# Varying a nanobody against a nucleotidyltransferase domain protein

The target was a polymerase beta nucleotidyltransferase domain-containing protein.

Target sequence: MTTQEYLMARKSKDWKFNRVVSNNAFKNVNRIHPLKQKMVAQIVDQAKKDQAVRRIIIFGSSTRYDCDITSDLDICIDWNQDCYDKEGVLKPFTKNMRQTISSVTKGNADVVDYAYLDGTVLKDSVEKGVLVYEHNI

Starting nanobody binder, numbered sequentially along the chain: ELQLVESGGGLVQAGGSLTVSCAASGKRFRNYNLGWSRQAPGKERELVAVIVINGFTKYADTVKGRFTISRDNAKNTLYLQMNSLKPEDTAMYYCAAGQWLFVEFDYWGQGTQVTVSG

This is the structural model for those sequences.
């Protein structure tokens, strides 16, 4: 990939990758680097089963050409409000989703909770990220 | 993967003040929620204070108004300022970090002893 192609891909919201998994695997699959598509598909499959998560957003290098096999998965989880107790702590029933992310990425995930994103330097990166799952209604 | 090392513990008279620090090494310190826990001999470890990646803080009722947690992401350092110390604050103080909100901290320091006399 040339420097010019990299700069254009970084600016374009319409950039698409060749698929490793089917278009039905998750929303916006072509916006996720092929090296990460299978692990994201597994994470989305868990989100569909337990319904603890409202949205999943992938950001960082997993949405860009400069992703390689050593890149962490930068992932933002927007948990359903009922997943938090009155103290703002995640409830035990989120365990399967949390364990799936850790297992699938072999501990190489940078996880961000959407509820605490405001005021961080990460907010802009997540807003430029790729929505891969959203719980309908 | 973070490594955490506490420092700044020591002996302080009741009513005094002390700051303990936690130096972190490793990647992406700013992406971790951080906390201080303490354990007195023969007692269970208790959460003292947490600071979230967005700066939101939370304190145990026993330390509210007296302790202040803060972080310096540029220096990869977590602080606990302890004012109006009481003998009941005597404990080993541990720094902790995790990606999940307070459910399970993934990384822990070895602790620094704080002893309050009087």
């Amino acid at each position: 990939m040339t420097t010019q192609e990299y700069l254009m891909a970084r600016k374009s919201k319409d950039w698409k990758f060749n698929r490793v998994v089917s278009n039905n695997a998750f929303k916006n699959v072509n916006r996720i680097h092929p090296l990460k598509q299978k692990m994201v598909a597994q994470i989305v499959d868990q989100a569909k089963k337990d319904q603890a998560v409202r949205r999943i957003i992938i950001f960082g290098s997993s949405t860009r050409y400069d992703c390689d096999i050593t890149s962490d998965l930068d992932i933002c989880i927007d948990w359903n409000q009922d997943c938090y107790d009155k103290e703002g702590v995640l409830k035990p029933f989120t365990k399967n989703m949390r364990q799936t992310i850790s297992s699938v990425t072999k501990g190489n995930a940078d996880v961000v909770d959407y509820a605490y994103l405001d005021g961080t330097v990460l907010k802009d990166s997540v807003e430029k990220g790729v929505l891969v799952y959203e719980h309908n209604i | 993967e973070l490594q955490l090392v506490e420092s700044g513990g020591g002996l302080v008279q009741a009513g005094g003040s002390l700051t303990v620090s936690c130096a972190a090494s490793g990647k992406r310190f700013r992406n971790y929620n951080l906390g201080w826990s303490r354990q007195a001999p023969g007692k269970e470890r208790e959460l003292v204070a947490v600071i979230v990646i967005n700066g939101f803080t939370k304190y145990a009722d026993t330390v509210k108004g007296r302790f202040t947690i803060s972080r310096d992401n540029a220096k990869n350092t977590l602080y606990l300022q302890m004012n109006s110390l009481k003998p009941e604050d005597t404990a080993m103080y541990y720094c902790a970090a995790g990606q999940w909100l307070f459910v399970e901290f993934d990384y822990w320091g070895q602790g620094t002893q704080v002893t309050v006399s009087g």

All structures and outcomes here came from computational prediction, and none was measured in an assay.

## Trial 1: R28K

Binder Arg28, in CDR1, formed salt bridges with target Asp74 and Asp110 and lay against the latter. In the R28K variant, predicted binding was about as strong as in the starting design, which remained the reference, meaning the best design so far. Lysine kept the same contacts, suggesting that either positive side chain suited this acidic patch.

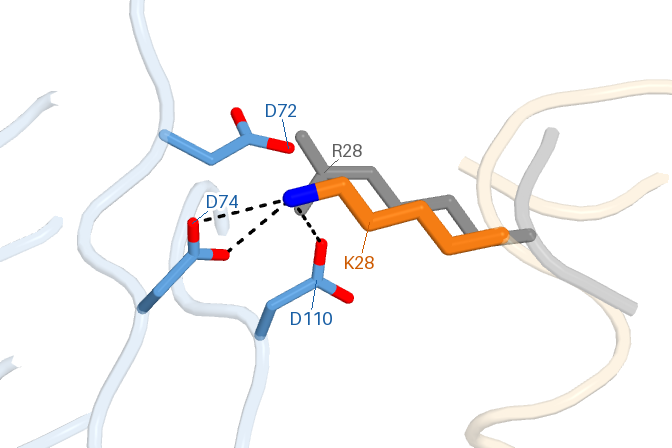
R28K beside target Asp72, Asp74 and Asp110, with the old side chain gray, the new one orange and target residues blue. Here and below, any dashes link polar atoms that lie close in one sampled model; the description keeps to bonds found in a majority of the models.

## Trial 2: R30Y

Binder Arg30, also in CDR1, only grazed target Val121. With R30Y, the predicted binding verdict was steady, and the edit was not kept. Tyrosine rested against target Val121 and Leu122, a reasonable hydrophobic match for its ring, but the added contact brought no clear benefit.

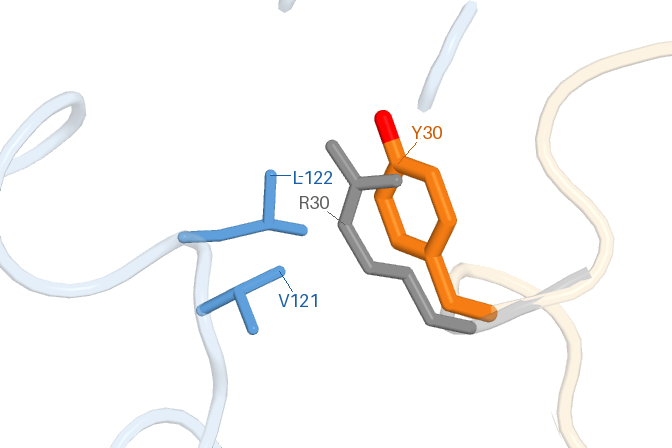
R30Y beside target Val121 and Leu122.

## Trial 3: N54I

Binder Asn54, in CDR2, sat against target Tyr116. With N54I in place, binding was predicted to be far weaker than for the reference, so asparagine stayed. The variant could not be placed reliably on the target. Isoleucine is branched and nonpolar, so it may have fitted poorly where an amide had served.

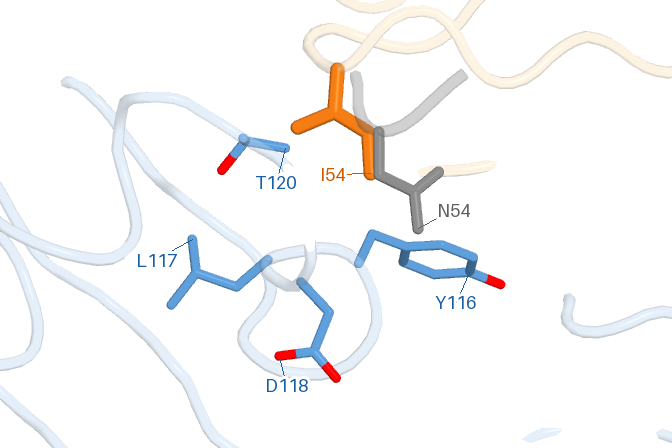
N54I with target Tyr116, Leu117, Asp118 and Thr120.

## Trial 4: V52M+K58R+W100A

In the binder's CDR2, Val52 touched target Tyr116, while Lys58 met target Glu87 through packing, a salt bridge and a hydrogen bond to its backbone. Binder Trp100, in CDR3, nestled among target Trp79, Arg98, Ile101 and Val111.

The sequence containing V52M+K58R+W100A was predicted to bind far more loosely and was set aside. No dependable complex emerged. Shrinking tryptophan to alanine plausibly removed much hydrophobic contact, but the other edits could have contributed.

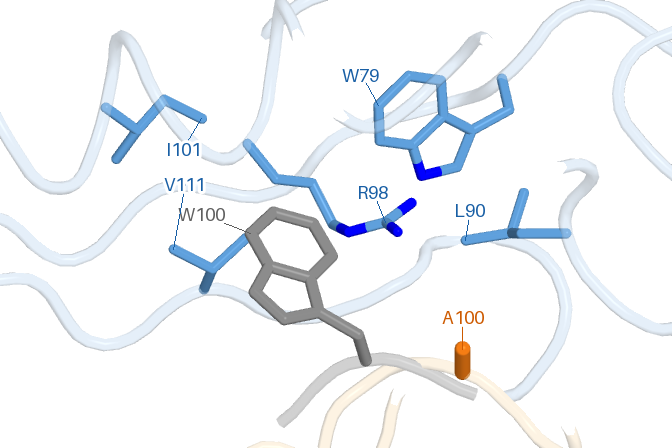
W100A with target Trp79, Leu90, Arg98, Ile101 and Val111.

## Trial 5: N54A

This edit trimmed binder Asn54, next to target Tyr116, to a methyl side chain. In the N54A variant, computed binding was weaker than in the reference, which was retained. The binding geometry was again uncertain. Since both a small and a bulkier nonpolar residue lost ground, asparagine's polarity or backbone preferences probably mattered beyond size alone.

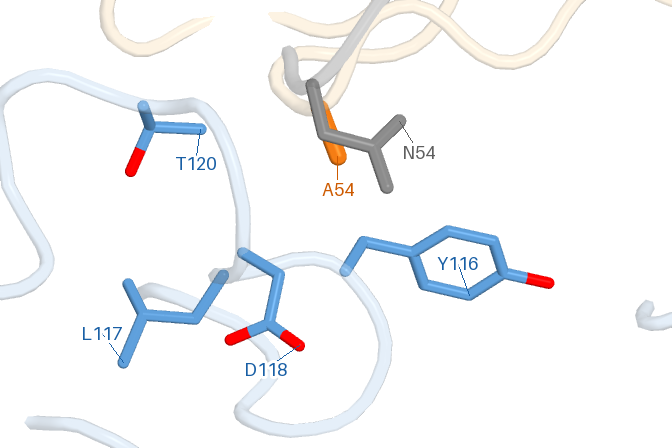
N54A laid onto the earlier design's pose, with target Tyr116, Leu117, Asp118 and Thr120.

## Trial 6: F102P

Binder Phe102, in CDR3, leaned on target Val89. Predicted binding held steady with F102P, and the reference did not change. Proline still touched Val89, although binder Gln99 lost its hydrogen bond to the backbone of target Ala109. In this version of the loop, a compact nonpolar ring apparently could stand in for the aromatic one.

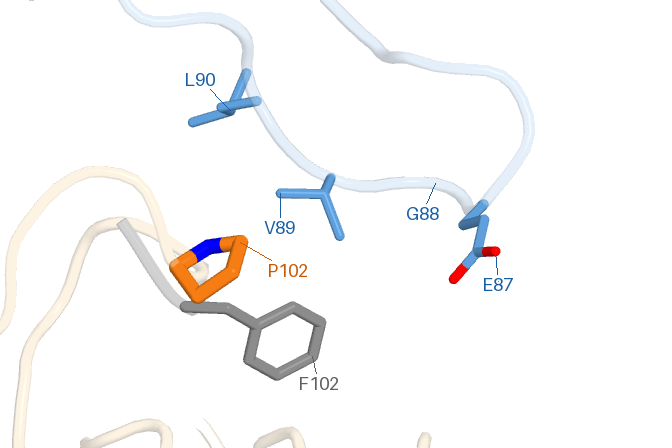
F102P with target Glu87, Gly88, Val89 and Leu90.

## Trial 7: V52T

Binder Val52, against target Tyr116, became the similarly shaped but more polar threonine. With V52T in place, modelled binding was stronger, and this variant became the reference.

Thr52 still touched Tyr116, but the binder shifted. Its Asn54 gained a hydrogen bond to the backbone of target Tyr116, its Leu101 made a backbone-to-backbone hydrogen bond with target Leu90, and its Phe102 moved from target Val89 to Leu90. Meanwhile, binder Val103 left Leu90, and binder Glu104 lost its salt bridge to target Arg98. The gain probably came from this overall reseating.

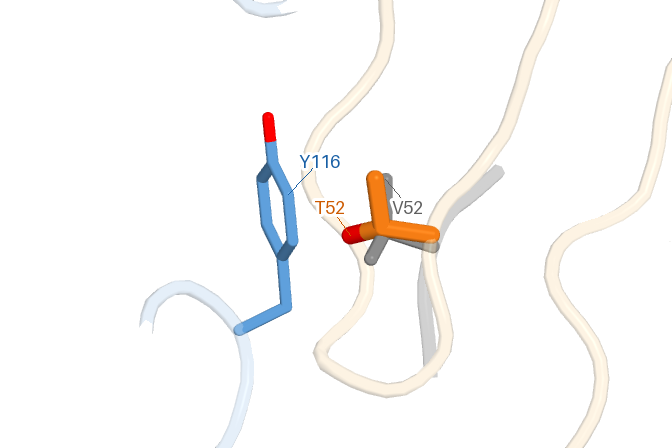
V52T beside target Tyr116.

## Trial 8: N31I+T52L+K58R

Binder Asn31, in CDR1, lightly brushed target Asp110, Val111 and Leu122. Binder Thr52 touched target Tyr116, and binder Lys58 paired with target Glu87. The sequence containing N31I+T52L+K58R was predicted to bind more loosely and was dropped.

Ile31 lay against Asp110 and Leu122, Leu52 still met Tyr116, and Arg58 kept the salt bridge while adding a hydrogen bond to the Glu87 backbone. However, the binder shifted, and target Leu90 lost its backbone hydrogen bond and its contacts with binder Trp100 and Phe102, gaining only packing from binder Leu101. Those losses may have outweighed the gains, though no single edit could be blamed.

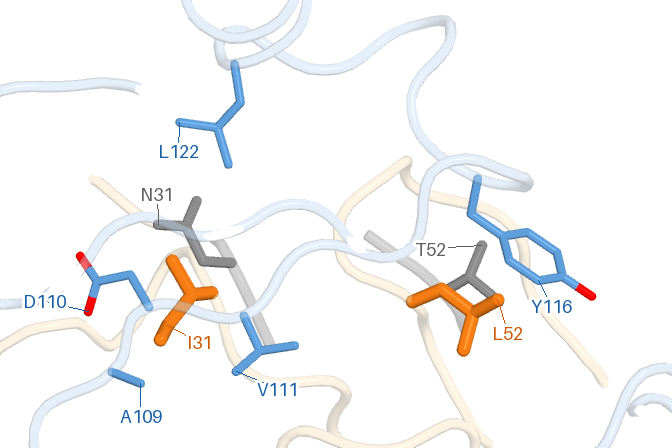
N31I+T52L with target Ala109, Asp110, Val111, Tyr116 and Leu122.

## Trial 9: N31Y

Binder Asn31, at the fringe of target Asp110, Val111 and Leu122, was now changed alone. In the N31Y variant, predicted binding was weaker than in the reference, so the V52T design stood.

Tyrosine reached target Phe59, Asp110, Val112 and Leu122, and several starting CDR3 contacts returned. However, the backbone hydrogen bond to target Leu90 disappeared, and binder Phe102 left target Leu90 and Pro92. Accommodating the ring may have undone part of the arrangement favored by Thr52.

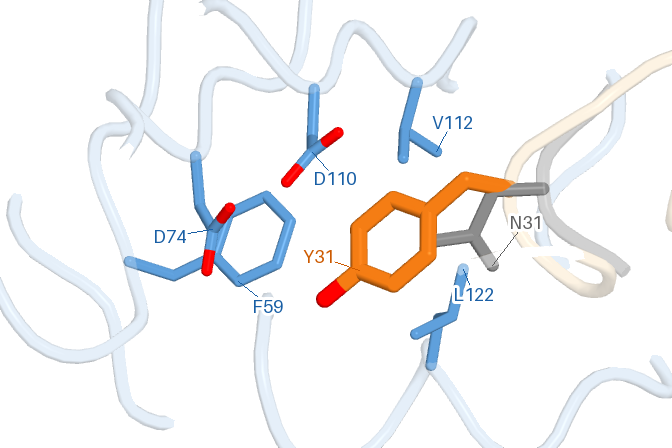
N31Y with target Phe59, Asp74, Asp110, Val112 and Leu122.

## Trial 10: R30Y+T52V+L101T

Binder Arg30 skimmed target Val121, and binder Thr52 touched target Tyr116. Binder Leu101, in CDR3, contacted target Val89 and Tyr116 and shared a backbone hydrogen bond with target Leu90. For R30Y+T52V+L101T, the predicted binding verdict was an improvement. This became the reference, with valine restored at position 52.

Tyr30 covered target Val121 and Leu122, Val52 met Tyr116, and Thr101 lay against Val89 and Leu90. Binder Asn31 gained a hydrogen bond to the backbone of target Val111, and binder Phe102 settled onto target Gly88 and Val89. Binder Asn54 lost its hydrogen bond to Tyr116, and binder Trp100 left target Ile77 and Leu90. A smaller residue at 101 may have helped CDR3 settle, but L101T was never tested alone, so the credit belonged to the combination.

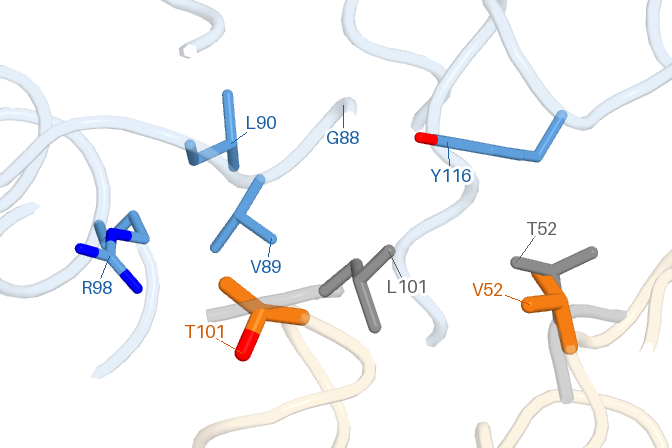
L101T+T52V with target Gly88, Val89, Leu90, Arg98 and Tyr116.

## Trial 11: T101F

Binder Thr101 sat against target Val89 and Leu90. With T101F in place, binding was expected to be far weaker than for the reference, and threonine stayed.

Phenylalanine kept only Val89. Binder Gln99 gained contact with target Asp110 but lost its hydrogen bond to target Ala109, and binder Arg28 lost a salt bridge to target Asp72. The large, rigid ring probably disturbed the fit well beyond its own position.

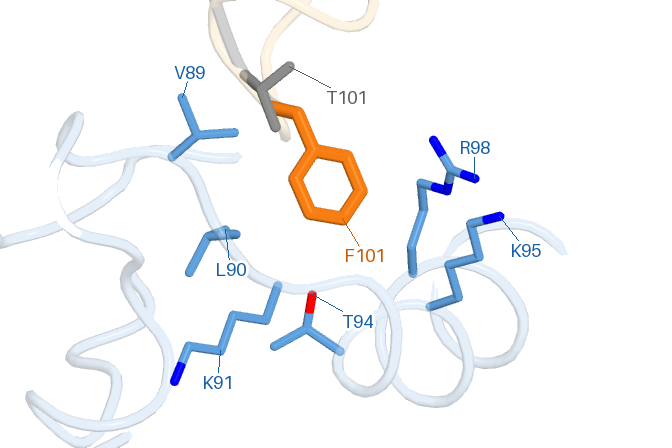
T101F with target Val89, Leu90, Lys91, Thr94, Lys95 and Arg98.

## Trial 12: F102M

Binder Phe102 now spanned target Gly88, Val89 and Tyr116. The sequence containing F102M was predicted to bind far more loosely and was not carried forward.

Methionine made only glancing contact with target Glu87, Gly88 and Tyr116. Binder Asn31 lost its hydrogen bond to target Val111, although binder Gln99 gained one to target Asp110. A flexible chain seemingly could not replace the ring's broad face. Proline had been tolerated earlier, but it is rigid too, and it had replaced a less engaged phenylalanine.

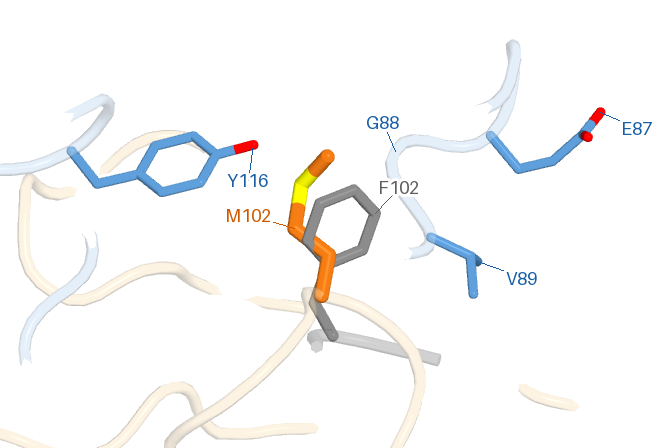
F102M with target Glu87, Gly88, Val89 and Tyr116.

## Trial 13: N31Y

In the current reference, binder Asn31 hydrogen-bonded to target Asp110 and the Val111 backbone and touched target Leu122. In this N31Y variant, predicted binding was stronger, making it the new reference.

The ring contacted target Phe59, Asp110, Val111 and Leu122, and the tyrosine hydrogen-bonded to target Asp74. Binder Arg28 gave up its salt bridge to target Asp72 and its packing against Asp110. Tyrosine likely suited this patch by offering both a hydrophobic face and a polar tip. The same edit had hurt in trial 9, without the Asp74 bond, so its value evidently depended on the surrounding binder sequence.

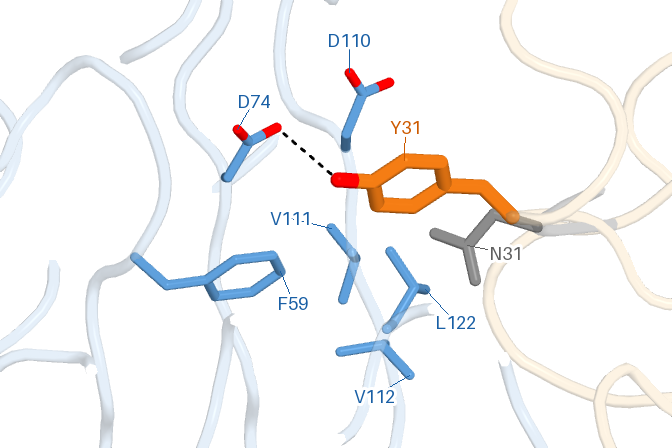
N31Y with target Phe59, Asp74, Asp110, Val111, Val112 and Leu122.

## Trial 14: Y30F+Q99R+F102L

Binder Tyr30 covered target Val121 and Leu122. Binder Gln99, in CDR3, touched target Val111 and hydrogen-bonded to the Ala109 backbone, while binder Phe102 spanned target Gly88, Val89 and Tyr116. Predicted binding worsened greatly with Y30F+Q99R+F102L, leaving the reference unchanged.

Phe30 kept both partners. Arg99 still touched Val111 but bonded to the backbone of target Gly107 instead, and Leu102 retained only Val89. Nearby contacts also rearranged, with binder Thr101 leaving Val89 for target Asp113 and Tyr116. Reduced coverage at 102 and the longer, charged residue at 99 were both plausible causes, but neither was isolated.

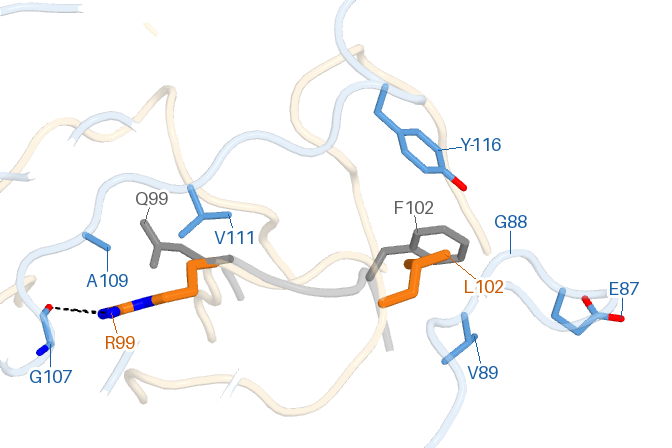
Q99R+F102L with target Glu87, Gly88, Val89, Gly107, Ala109, Val111 and Tyr116.

## Trial 15: Y31F+I53L+T101I

Binder Tyr31 occupied the patch around target Phe59 and bonded to target Asp74. Binder Ile53, in CDR2, touched target Tyr116 and Thr120, and binder Thr101 touched target Val89. With Y31F+I53L+T101I in place, computed binding was weaker than for the reference, and the edits were discarded.

Phe31, lacking the hydroxyl, lost the Asp74 bond, along with contact to target Val111. Leu53 kept only Thr120, Ile101 moved to target Asp113 and Tyr116, and binder Glu104 lost its salt bridge to target Arg98. Several modest losses may have added up, however conservative the edits looked.

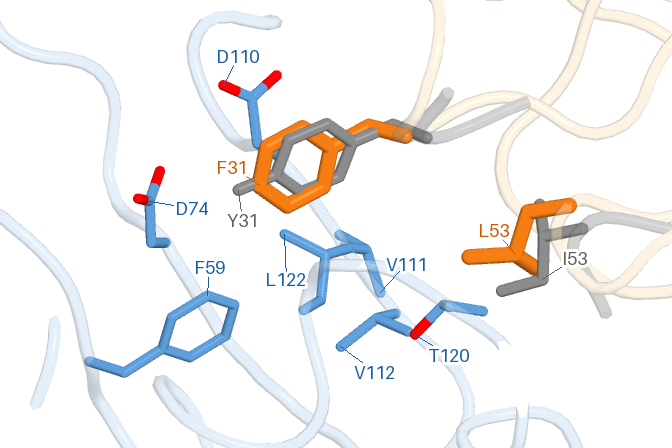
Y31F+I53L with target Phe59, Asp74, Asp110, Val111, Val112, Thr120 and Leu122.

## Trial 16: N54L+F102N+E104W

Binder Asn54 and Phe102 both touched target Tyr116, with Phe102 also covering target Gly88 and Val89. Binder Glu104, in CDR3, paired with target Arg98. The sequence containing N54L+F102N+E104W was predicted to bind far more loosely and was set aside.

Its position on the target was too uncertain to interpret. The edits removed an amide, an aromatic contact and a complementary charge together, and any of these could have mattered.

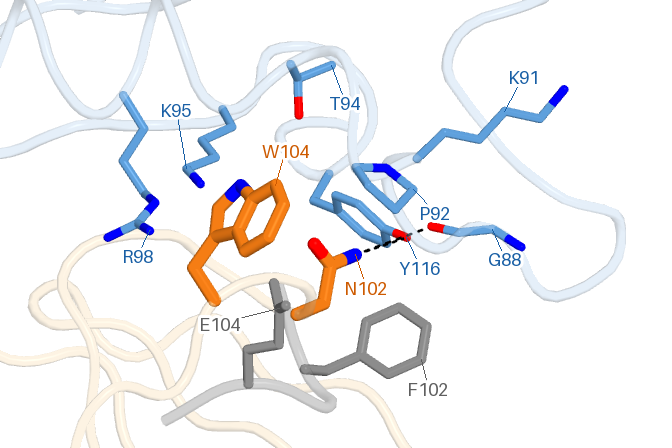
F102N+E104W with target Gly88, Lys91, Pro92, Thr94, Lys95, Arg98 and Tyr116.

## Trial 17: V52E+W100Y+E104R

Binder Val52 met target Tyr116, binder Trp100 sat among target Trp79, Arg98, Ile101 and Val111, and binder Glu104 paired with Arg98. In the V52E+W100Y+E104R variant, predicted binding was far weaker than in the reference, which stood.

No trustworthy arrangement was obtained. A charge at a packing position, a smaller ring at 100 and repulsion from target Arg98 were all possible reasons that this trial could not separate.

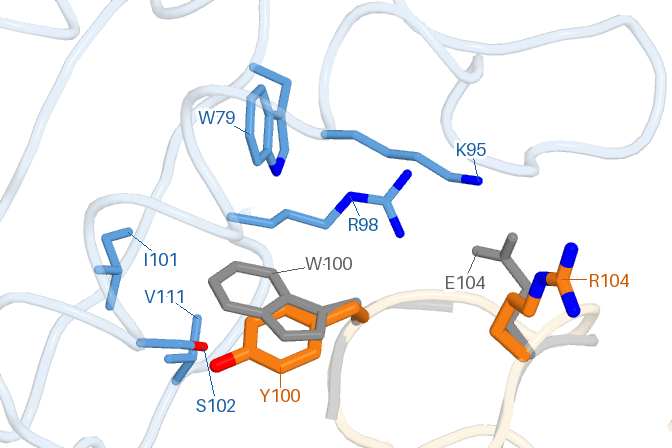
W100Y+E104R laid onto the earlier design's pose, with target Trp79, Lys95, Arg98, Ile101, Ser102 and Val111.

## What this target wants from a binder

The best design came from trial 13. It differed from the start by R30Y+N31Y+L101T and was predicted to bind far better, with a confidently modelled interface.

Final sequence: ELQLVESGGGLVQAGGSLTVSCAASGKRFYYYNLGWSRQAPGKERELVAVIVINGFTKYADTVKGRFTISRDNAKNTLYLQMNSLKPEDTAMYYCAAGQWTFVEFDYWGQGTQVTVSG

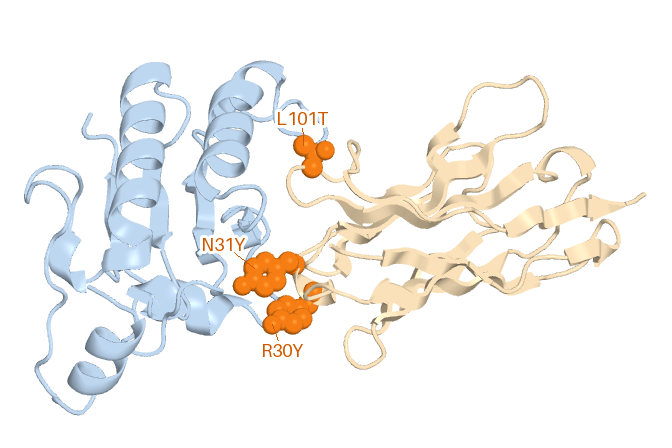
The whole final complex, with the target pale blue, the binder pale orange and side chains that differ from the start as orange spheres.

In the binder's CDR1, the predictions favored a positive residue at 28, facing target Asp74 and Asp110. Binder Tyr30 covered target Val121 and Leu122, though it gave no gain alone. Tyrosine at 31 combined packing around target Phe59 with a hydrogen bond to Asp74, but helped only once the binder carried Tyr30, Val52 and Thr101.

In CDR2, they favored a compact valine or threonine at 52, isoleucine at 53 and asparagine at 54, all gathered around target Tyr116, with a positive residue at 58 opposite target Glu87.

In CDR3, the favored design had glutamine at 99 bonding to the backbone of target Ala109, and tryptophan at 100 in the largely hydrophobic site by target Trp79 and Ile101. A small threonine at 101, phenylalanine at 102 and valine at 103 surrounded target Val89, while glutamate at 104 paired with target Arg98.

The predictions argued most directly against nonpolar replacements for binder Asn54, a bulky aromatic at 101 and a flexible chain in place of a well-seated Phe102. Replacing binder Trp100 or Glu104 also looked risky, although that evidence came only from combined edits.